# Side-chain substitutions in an antibody against an MmcQ/YjbR family protein

The starting design was an antibody Fv, with a heavy chain (HC) and a light chain (LC), modelled against an MmcQ/YjbR family DNA-binding protein from the Sinorhizobium/Ensifer group. All structures and binding changes here were computed predictions, not experimental observations.

Target sequence: MLTEELEKLALSLPGTQENAHFGTRDFRVGKRIFMSLPEAGRVVFKFTRDQQRMLLEMEPGVCAAVPGGWGDRGWTSLYFVGADEELIRQSMETAWRNVAPKNLVRKNGRH

Starting design: VH: QVQLVQSGAEVKKPGASVKVSCKAFGYTFTKHLIHWVRQAPGQGLEWVGWISPGDGETNYAQKFQGRVTMTRDTSISTAYMELSRLRSDDTAVYYCARQKRNRIDLDIWGQGTMVTVSS VL: DIQMTQSPSSVSASVGDRVTIACRASESSFGIANWYQQRPGKAPQLLIYAASILHSGVPSRFSGSGSGTDFTLTINSLQPEDFATYYCQQQRGVILTFGGGTKLEIK

A model of the two together, with the target as the first chain:
């Protein structure tokens, strides 16, 4: 997946806005960051610790916890070049759901 | 039986070009990436670049930018690496290797193609 | 630029020995390390991925560990077929970087 495609996918999620912190591009909903783009080919998602553990168990070859305290809180790197688009979409939506206001989650996910 | 089979050894003069082929067997060629890695005699492994056979996207190591071209023919499950303006320090074994989808390691390697550049 | 430094560059050992090989990245922002074995005259073969997971068919005497910038490969009870060169490798963004290699020789 190209970086531009990943960016468009992020902005398609309800209430999502692009921003930056210390030169690192990030994506927010309700003023909370759910993903960032620290370098070409790598995206970082806000997961719960359980979601992180599950993903690392299923896909240890393309994912890793962010080093240090951020990783301990569930922030997880994914190398999206060569990754399945379905994996990227599901991960991104999961991260968005973790931080989005409940009314946006109910409105978007009527499943 | 998943494997990568490369073209035979090449002897070239400085200034020439070489095109090495890498044919994939036993998996869906367009689903996974192909990397090219070279090894000069007695030296370590050096990454050259990768190609995504599905869409033809490529990325080259900075050292090779402008001299390397990676292509593929999906009808015969074959990747190619062409290196131009050869010089003697391009003498090496050139490997192709697969990166599976959702992995970042190289799990299957071709047998290697010796390219000798001598005047 | 990320550099991968392996140590030692060579090691002499006997069958039955335990050997540890180190790999250090010059910078850590994300650290998945992979290990490859290359026997003389052969292509490299994947040994360990994601720092610690054995590739299919790799004997349990091989193990990997580490995170961040520091990774190790350990071979418990060396066998004759283990005398080879070992490479660590990391992917950073869209590029790959290999360590300089460690040649394991029979004593």
């Amino acid at each position: 997946m190209l970086t531009e495609e990943l960016e468009k996918l992020a902005l398609s999620l309800p209430g999502t806005q692009e921003n930056a912190h210390f030169g690192t591009r990030d994506f927010r909903v309700g003023k909370r960051i759910f993903m960032s783009l620290p370098e070409a080919g790598r995206v970082v998602f806000k997961f719960t610790r359980d979601q992180q553990r599950m993903l690392l168990e299923m896909e240890p070859g393309v994912c890793a916890a962010v080093p240090g305290g951020w990783g301990d809180r569930g922030w997880t790197s994914l190398y999206f070049v060569g990754a399945d688009e379905e994996l990227i979409r599901q991960s991104m939506e999961t991260a968005w759901r973790n931080v989005a206001p409940k009314n946006l989650v109910r409105k978007n996910g009527r499943h | 039986q998943v494997q990568l089979v490369q073209s035979g050894a090449e002897v070239k003069k400085p200034g020439a070009s070489v095109k090495v082929s890498c044919k994939a067997f036993g998996y869906t060629f367009t689903k996974h990436l192909i990397h090219w890695v070279r090894q000069a005699p007695g030296q370590g492994l050096e990454w050259v670049g990768w190609i995504s056979p599905g869409d033809g996207e490529t990325n080259y190591a900075q050292k090779f930018q402008g001299r390397v071209t990676m292509t593929r023919d999906t009808s015969i499950s074959t990747a190619y690496m062409e290196l131009s303006r050869l010089r003697s320090d391009d003498t090496a074994v050139y490997y192709c290797a697969r990166q599976k989808r959702n992995r970042i390691d190289l799990d299957i390697w071709g047998q290697g193609t010796m390219v000798t550049v001598s005047s | 630029d990320i550099q991968m430094t392996q140590s030692p560059s060579s090691v002499s050992a006997s069958v039955g020995d335990r050997v540890t090989i180190a790999c250090r990245a010059s910078e850590s922002s994300f650290g998945i390390a992979n290990w490859y074995q290359q026997r003389p005259g052969k292509a490299p073969q994947l040994l360990i991925y994601a720092a610690s997971i054995l590739h299919s068919g790799v004997p349990s005497r091989f193990s990997g560990s580490g995170s961040g910038t520091d990774f190790t490969l350990t071979i418990n009870s060396l066998q004759p077929e283990d005398f080879a060169t070992y490479y660590c490798q990391q992917q950073r963004g869209v590029i790959l970087t290999f360590g300089g290699g460690t040649k394991l020789e029979i004593k």

Numbering is sequential along each chain, and residues without an HC or LC label belong to the target.

The third HC loop lay across two target loops, with HC Arg101 and HC Asn102 meeting Asp84 and HC Ile104 hydrogen-bonding to the Gly61 backbone. HC Trp50 rested on Val81, while the LC covered Ala40, Pro60 and a strand surface including Ala64, Ser77 and Tyr79. Each step changed the running best, initially this design.

Step 1. HC p.Arg101Lys was paired with LC p.Gln91Tyr. The arginine had touched Ala83 and formed a salt bridge with Asp84, and the glutamine's backbone had hydrogen-bonded to Tyr79. The pair was predicted to be advantageous and became the running best. The lysine kept both neighbours without the salt bridge, and the tyrosine lay against Tyr79. Aromatic packing may have helped, but this step did not separate the substitutions.

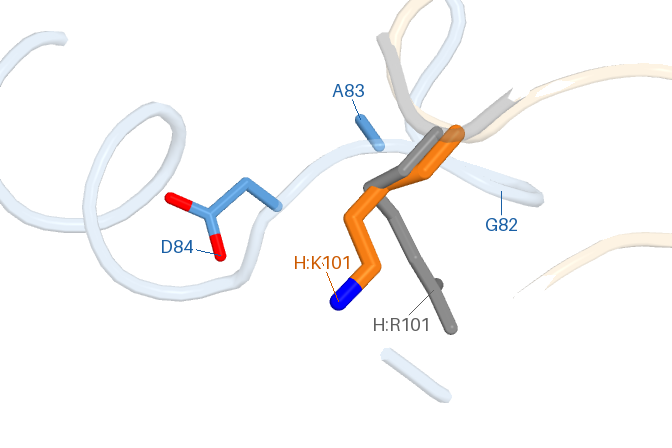
HC p.Arg101Lys beside Gly82, Ala83 and Asp84, with the old side chain gray, the new one orange and target residues blue. Only one of the repeated predictions is pictured each time, with dashes for its possible hydrogen bonds; the text follows the consensus of the predictions, so the two can differ.

Step 2. LC p.Phe30Asp replaced a ring that by then rested against Arg42 and Pro67. This was a predicted gain and was kept. The aspartate retained Pro67, formed a salt bridge with Arg42 and hydrogen-bonded to Ser77, while HC Lys101 gained a bridge to Asp84. A carboxylate probably suited this polar, positively charged patch better than a hydrophobic ring.

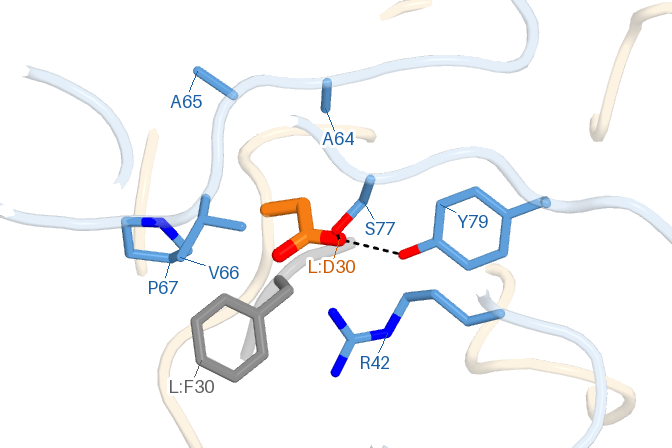
LC p.Phe30Asp with Arg42, Pro67, Ser77 and Tyr79.

Step 3. LC p.Tyr91Asp changed a residue that only grazed Tyr79 and Val81. A large predicted loss followed, leaving the running best unchanged. The aspartate hardly reached Tyr79, and HC contacts shifted, with packing lost at Ala83 and Val62. The ring may have supported the neighbouring loops in a way a small, charged group could not.

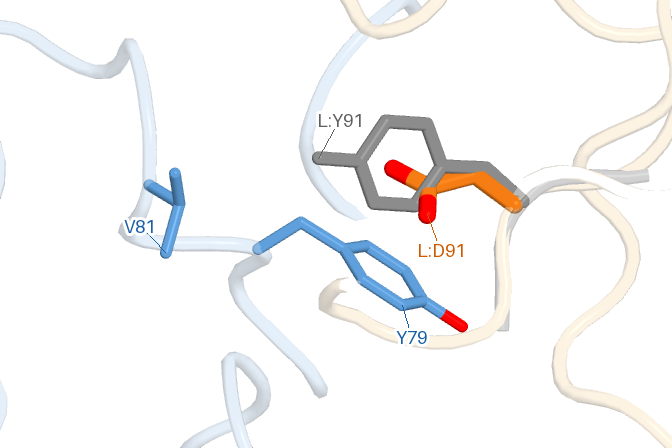
LC p.Tyr91Asp near Tyr79 and Val81.

Step 4. HC p.Arg103Thr shortened a side chain in faint contact with Gly61 and Val62. It was predicted to be damaging and was dropped. Threonine settled against Gly61, but HC Lys101 lost Ala83 and HC Ile104 lost Val62, suggesting that the arginine helped position its loop.

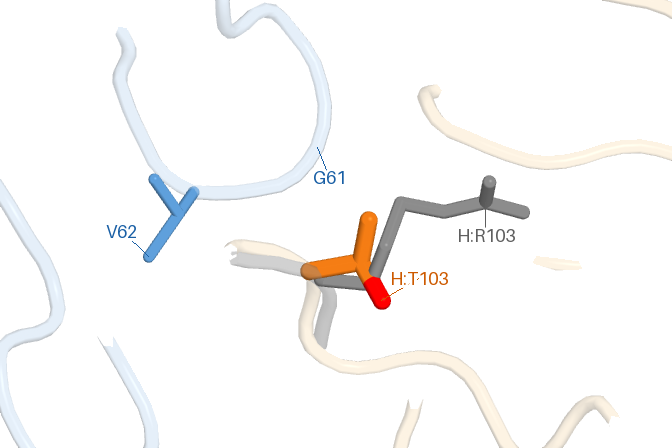
HC p.Arg103Thr beside Gly61 and Val62.

Step 5. HC p.Lys101Arg restored the original residue where lysine touched Ala83 and paired with Asp84. It was predicted to be tolerated, with no clear gain, so lysine stayed. Arginine made the same contacts. Either positive residue apparently served, hinting that the tyrosine had mattered more in step 1.

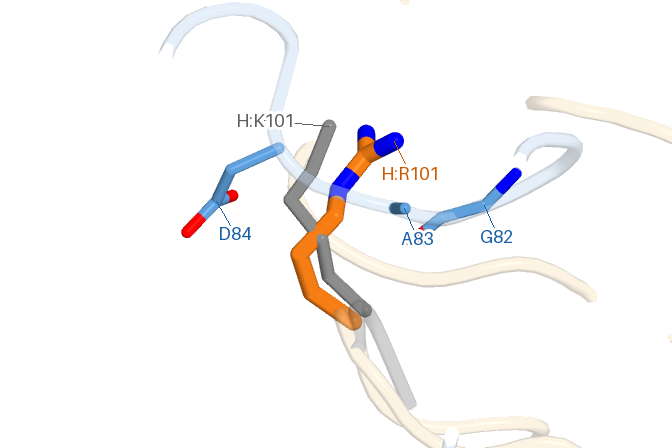
HC p.Lys101Arg with Gly82, Ala83 and Asp84.

Step 6. HC p.Asn102Glu altered a residue that touched Glu59 and hydrogen-bonded to Gly82 and Asp84. The predicted loss was large, and asparagine stayed. The variant could not be placed reliably on the target. A longer, negative side chain between two acidic residues plausibly caused repulsion and disrupted the hydrogen bonds.

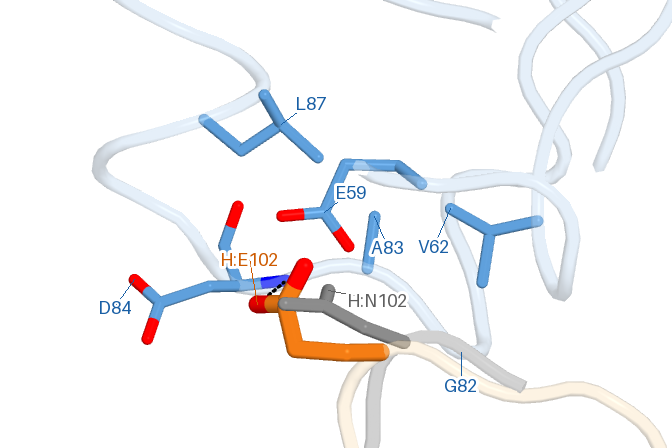
HC p.Asn102Glu among Glu59, Gly82 and Asp84.

Step 7. HC p.Arg103Ile put a branched hydrocarbon where arginine brushed Gly61 and Val62. Predicted to be severely damaging, it was discarded. No dependable binding geometry emerged. As with threonine, the loop may have missed arginine's charge or flexible length.

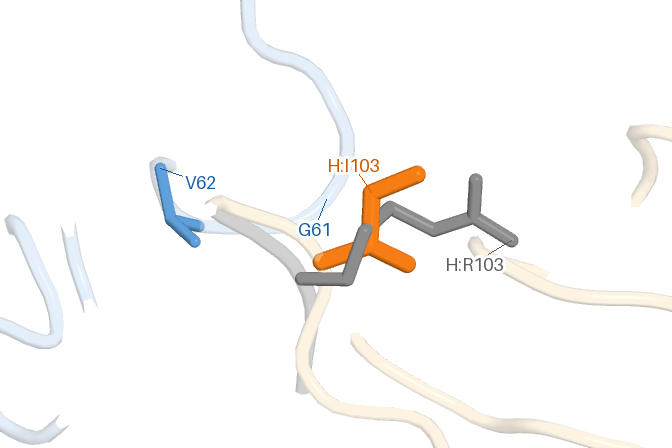
HC p.Arg103Ile near Gly61 and Val62.

Step 8. HC p.Glu57Asp came with LC p.Ser29Phe. The glutamate had leaned on Leu2, and the serine had skimmed Pro67. The pair was predicted to be neutral and was not adopted. Both contacts persisted, as might be expected of peripheral positions with room to spare.

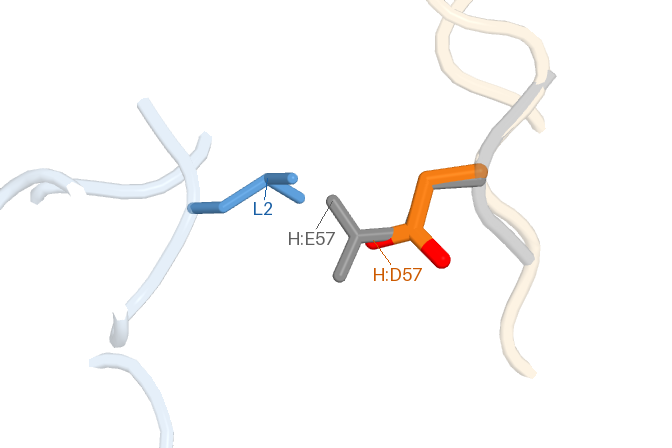
HC p.Glu57Asp beside Leu2.

Step 9. HC p.Lys101Tyr and LC p.Gly93Val replaced the charged partner of Asp84 and a glycine lying loosely along Glu39 to Arg42 and Tyr79. Together they gave a large predicted loss and were rejected. The modelled complex was too uncertain to assign contacts. Lost charge pairing, crowding by valine or both could have been responsible.

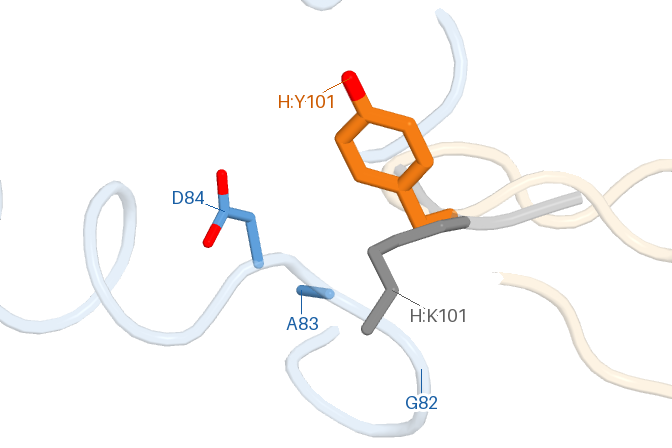
HC p.Lys101Tyr with Gly82, Ala83 and Asp84.

Step 10. HC p.Arg103Met was combined with LC p.Val94Trp, changing the arginine near Gly61 and Val62 and a valine resting on Ala40. This was predicted to be highly damaging, and neither was kept. The antibody's placement was unreliable. The result fitted the earlier losses at HC Arg103, although tryptophan's bulk might also have contributed.

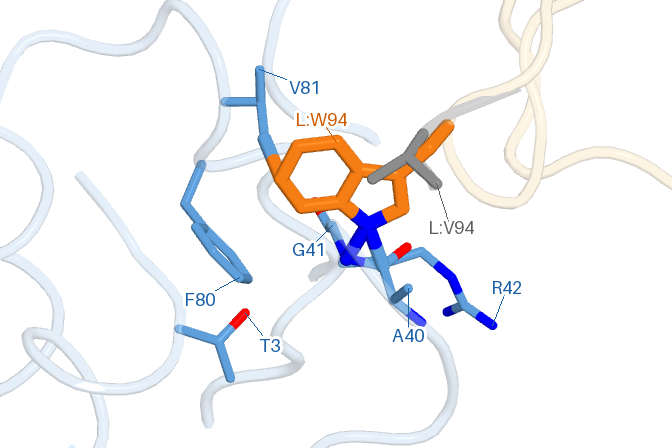
LC p.Val94Trp near Ala40, Gly41, Arg42 and Val81.

Step 11. LC p.Ala50Trp enlarged a small residue seated against Pro60. The predicted loss was large, so alanine remained. Tryptophan reached Gly61 through Ala64 and Tyr79, but the HC lost its salt bridge and a hydrogen bond to Asp84, and HC Ile104 left Val62. The ring probably gained its contacts by displacing the HC loop.

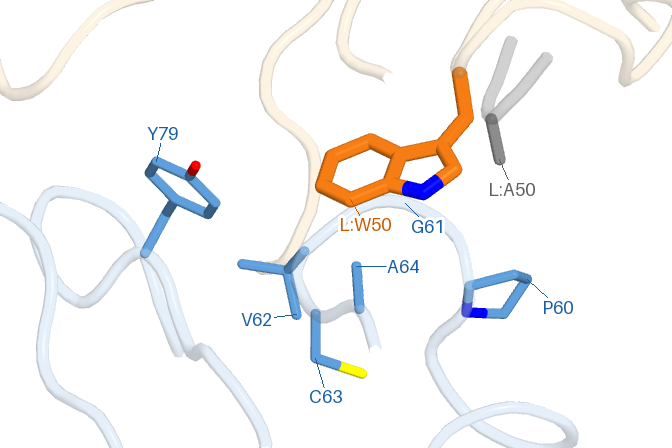
LC p.Ala50Trp with Pro60 through Ala64 and Tyr79.

Step 12. HC p.Ile104Thr changed a residue that touched Val62 and Tyr79 and shared a backbone hydrogen bond with Gly61. A predicted gain made this the running best. Threonine kept that bond and the Tyr79 contact and added a hydrogen bond to the Gly61 backbone. Its hydroxyl likely suited this exposed backbone, and new contacts elsewhere with Val81 and Glu39 may have offset the lost HC Lys101 salt bridge.

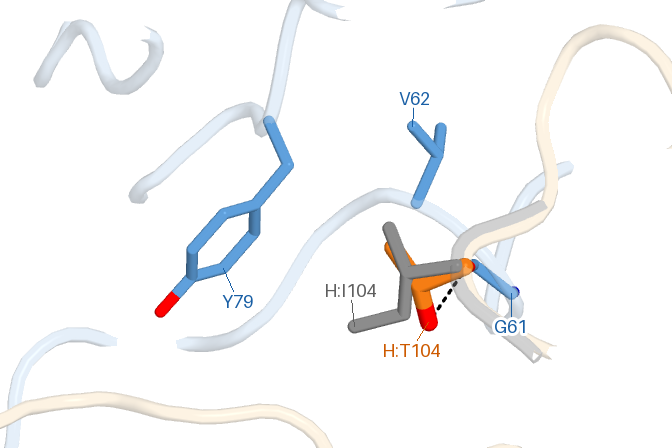
HC p.Ile104Thr beside Gly61, Val62 and Tyr79.

Step 13. HC p.Trp50Lys and HC p.Asn102Leu replaced the ring on Val81 and the asparagine bonded to Gly82 and Asp84. They were predicted to be strongly damaging and were set aside. No trustworthy arrangement was found. Putting charge against valine and removing a hydrogen-bonding amide were both plausible causes.

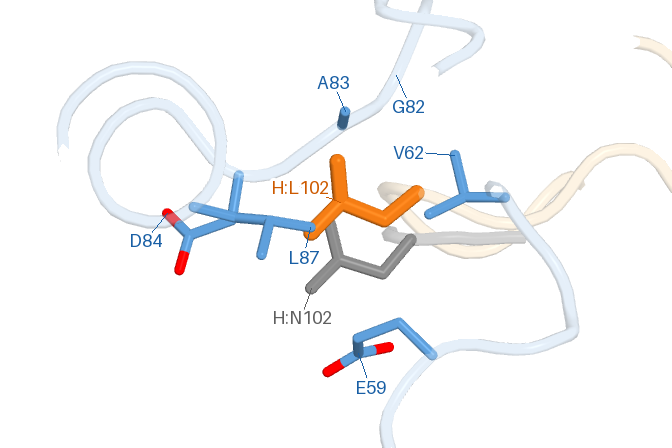
HC p.Asn102Leu, laid onto the earlier design's pose, with Glu59, Gly82 and Asp84.

Step 14. LC p.Ala33Val enlarged a residue with no consistent target contact. It was predicted to be advantageous and was carried forward. Valine also made no lasting contact, but HC Leu33 met Val81 and LC Asp30 hydrogen-bonded to Tyr79, while drawing near the like-charged Glu39. Other contacts disappeared. These mixed changes did not clearly explain the gain, which may have come from loop repositioning.

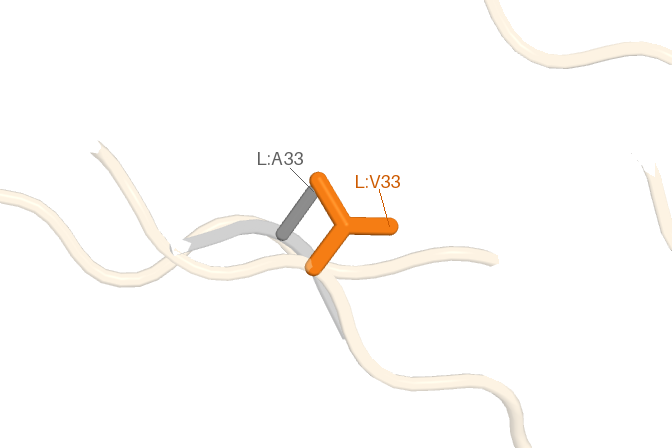
LC p.Ala33Val, with no target residue close enough to draw.

Step 15. LC p.Ser28Asn exchanged a residue just within reach of Pro67. It was predicted to be tolerated, and the running best stood. Asparagine touched Pro67 just as lightly, so the position probably contributed little.

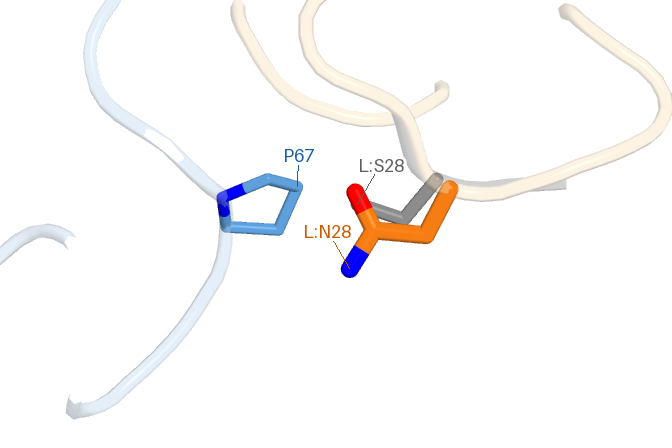
LC p.Ser28Asn near Pro67.

Step 16. HC p.Thr104Gln lengthened the residue hydrogen-bonded to Gly61. The result was a predicted loss, and threonine stayed. Glutamine kept the backbone-to-backbone bond and touched Tyr79 but lost the additional bond to Gly61. Polarity alone seemed insufficient without threonine's short reach.

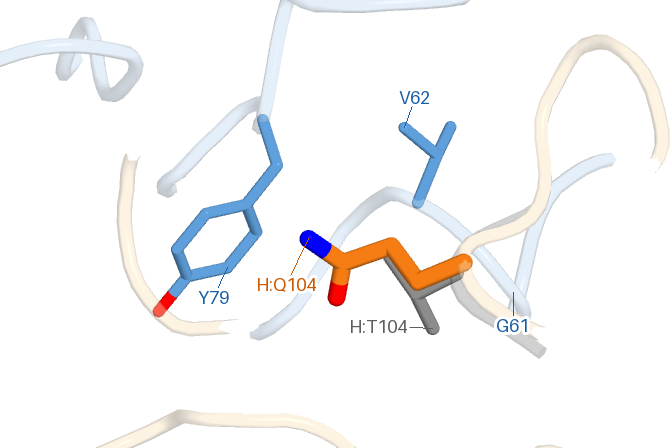
HC p.Thr104Gln with Gly61, Val62 and Tyr79.

The overall best was the design from step 14, a large predicted gain over the start with a confidently modelled interface. It carried HC p.Arg101Lys, HC p.Ile104Thr, LC p.Phe30Asp, LC p.Ala33Val and LC p.Gln91Tyr.

Final design: VH: QVQLVQSGAEVKKPGASVKVSCKAFGYTFTKHLIHWVRQAPGQGLEWVGWISPGDGETNYAQKFQGRVTMTRDTSISTAYMELSRLRSDDTAVYYCARQKKNRTDLDIWGQGTMVTVSS VL: DIQMTQSPSSVSASVGDRVTIACRASESSDGIVNWYQQRPGKAPQLLIYAASILHSGVPSRFSGSGSGTDFTLTINSLQPEDFATYYCQQYRGVILTFGGGTKLEIK

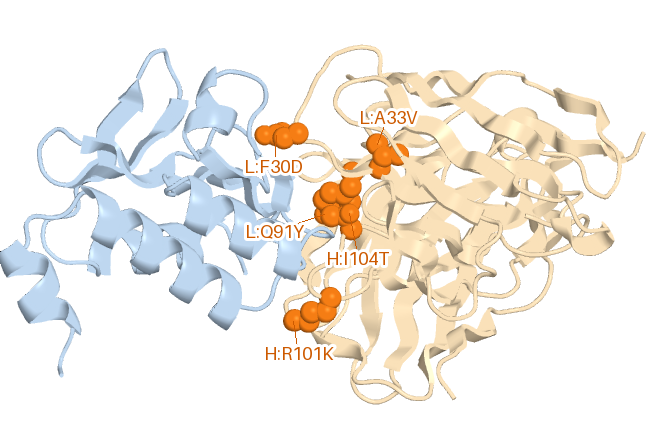
The final complex, with the target pale blue, the binder pale orange and side chains that differ from the start as orange spheres.

For this target, the predictions favored a polar third HC loop: lysine or arginine at HC 101 and asparagine at HC 102 facing Asp84, arginine at HC 103, and threonine at HC 104 bonding to Gly61. They also favored aspartate at LC 30 for Arg42 and Ser77, tyrosine at LC 91 beside Tyr79, and valine at LC 33 behind the interface. Hydrophobic contacts from HC Trp50 to Val81, LC Ala50 to Pro60 and LC Val94 to Ala40 completed the modelled site.

The predictions disfavored acidic residues at HC 102 or LC 91, uncharged replacements at HC 103, and a bulky ring at LC 50, where touching more of the target came with weaker predicted binding.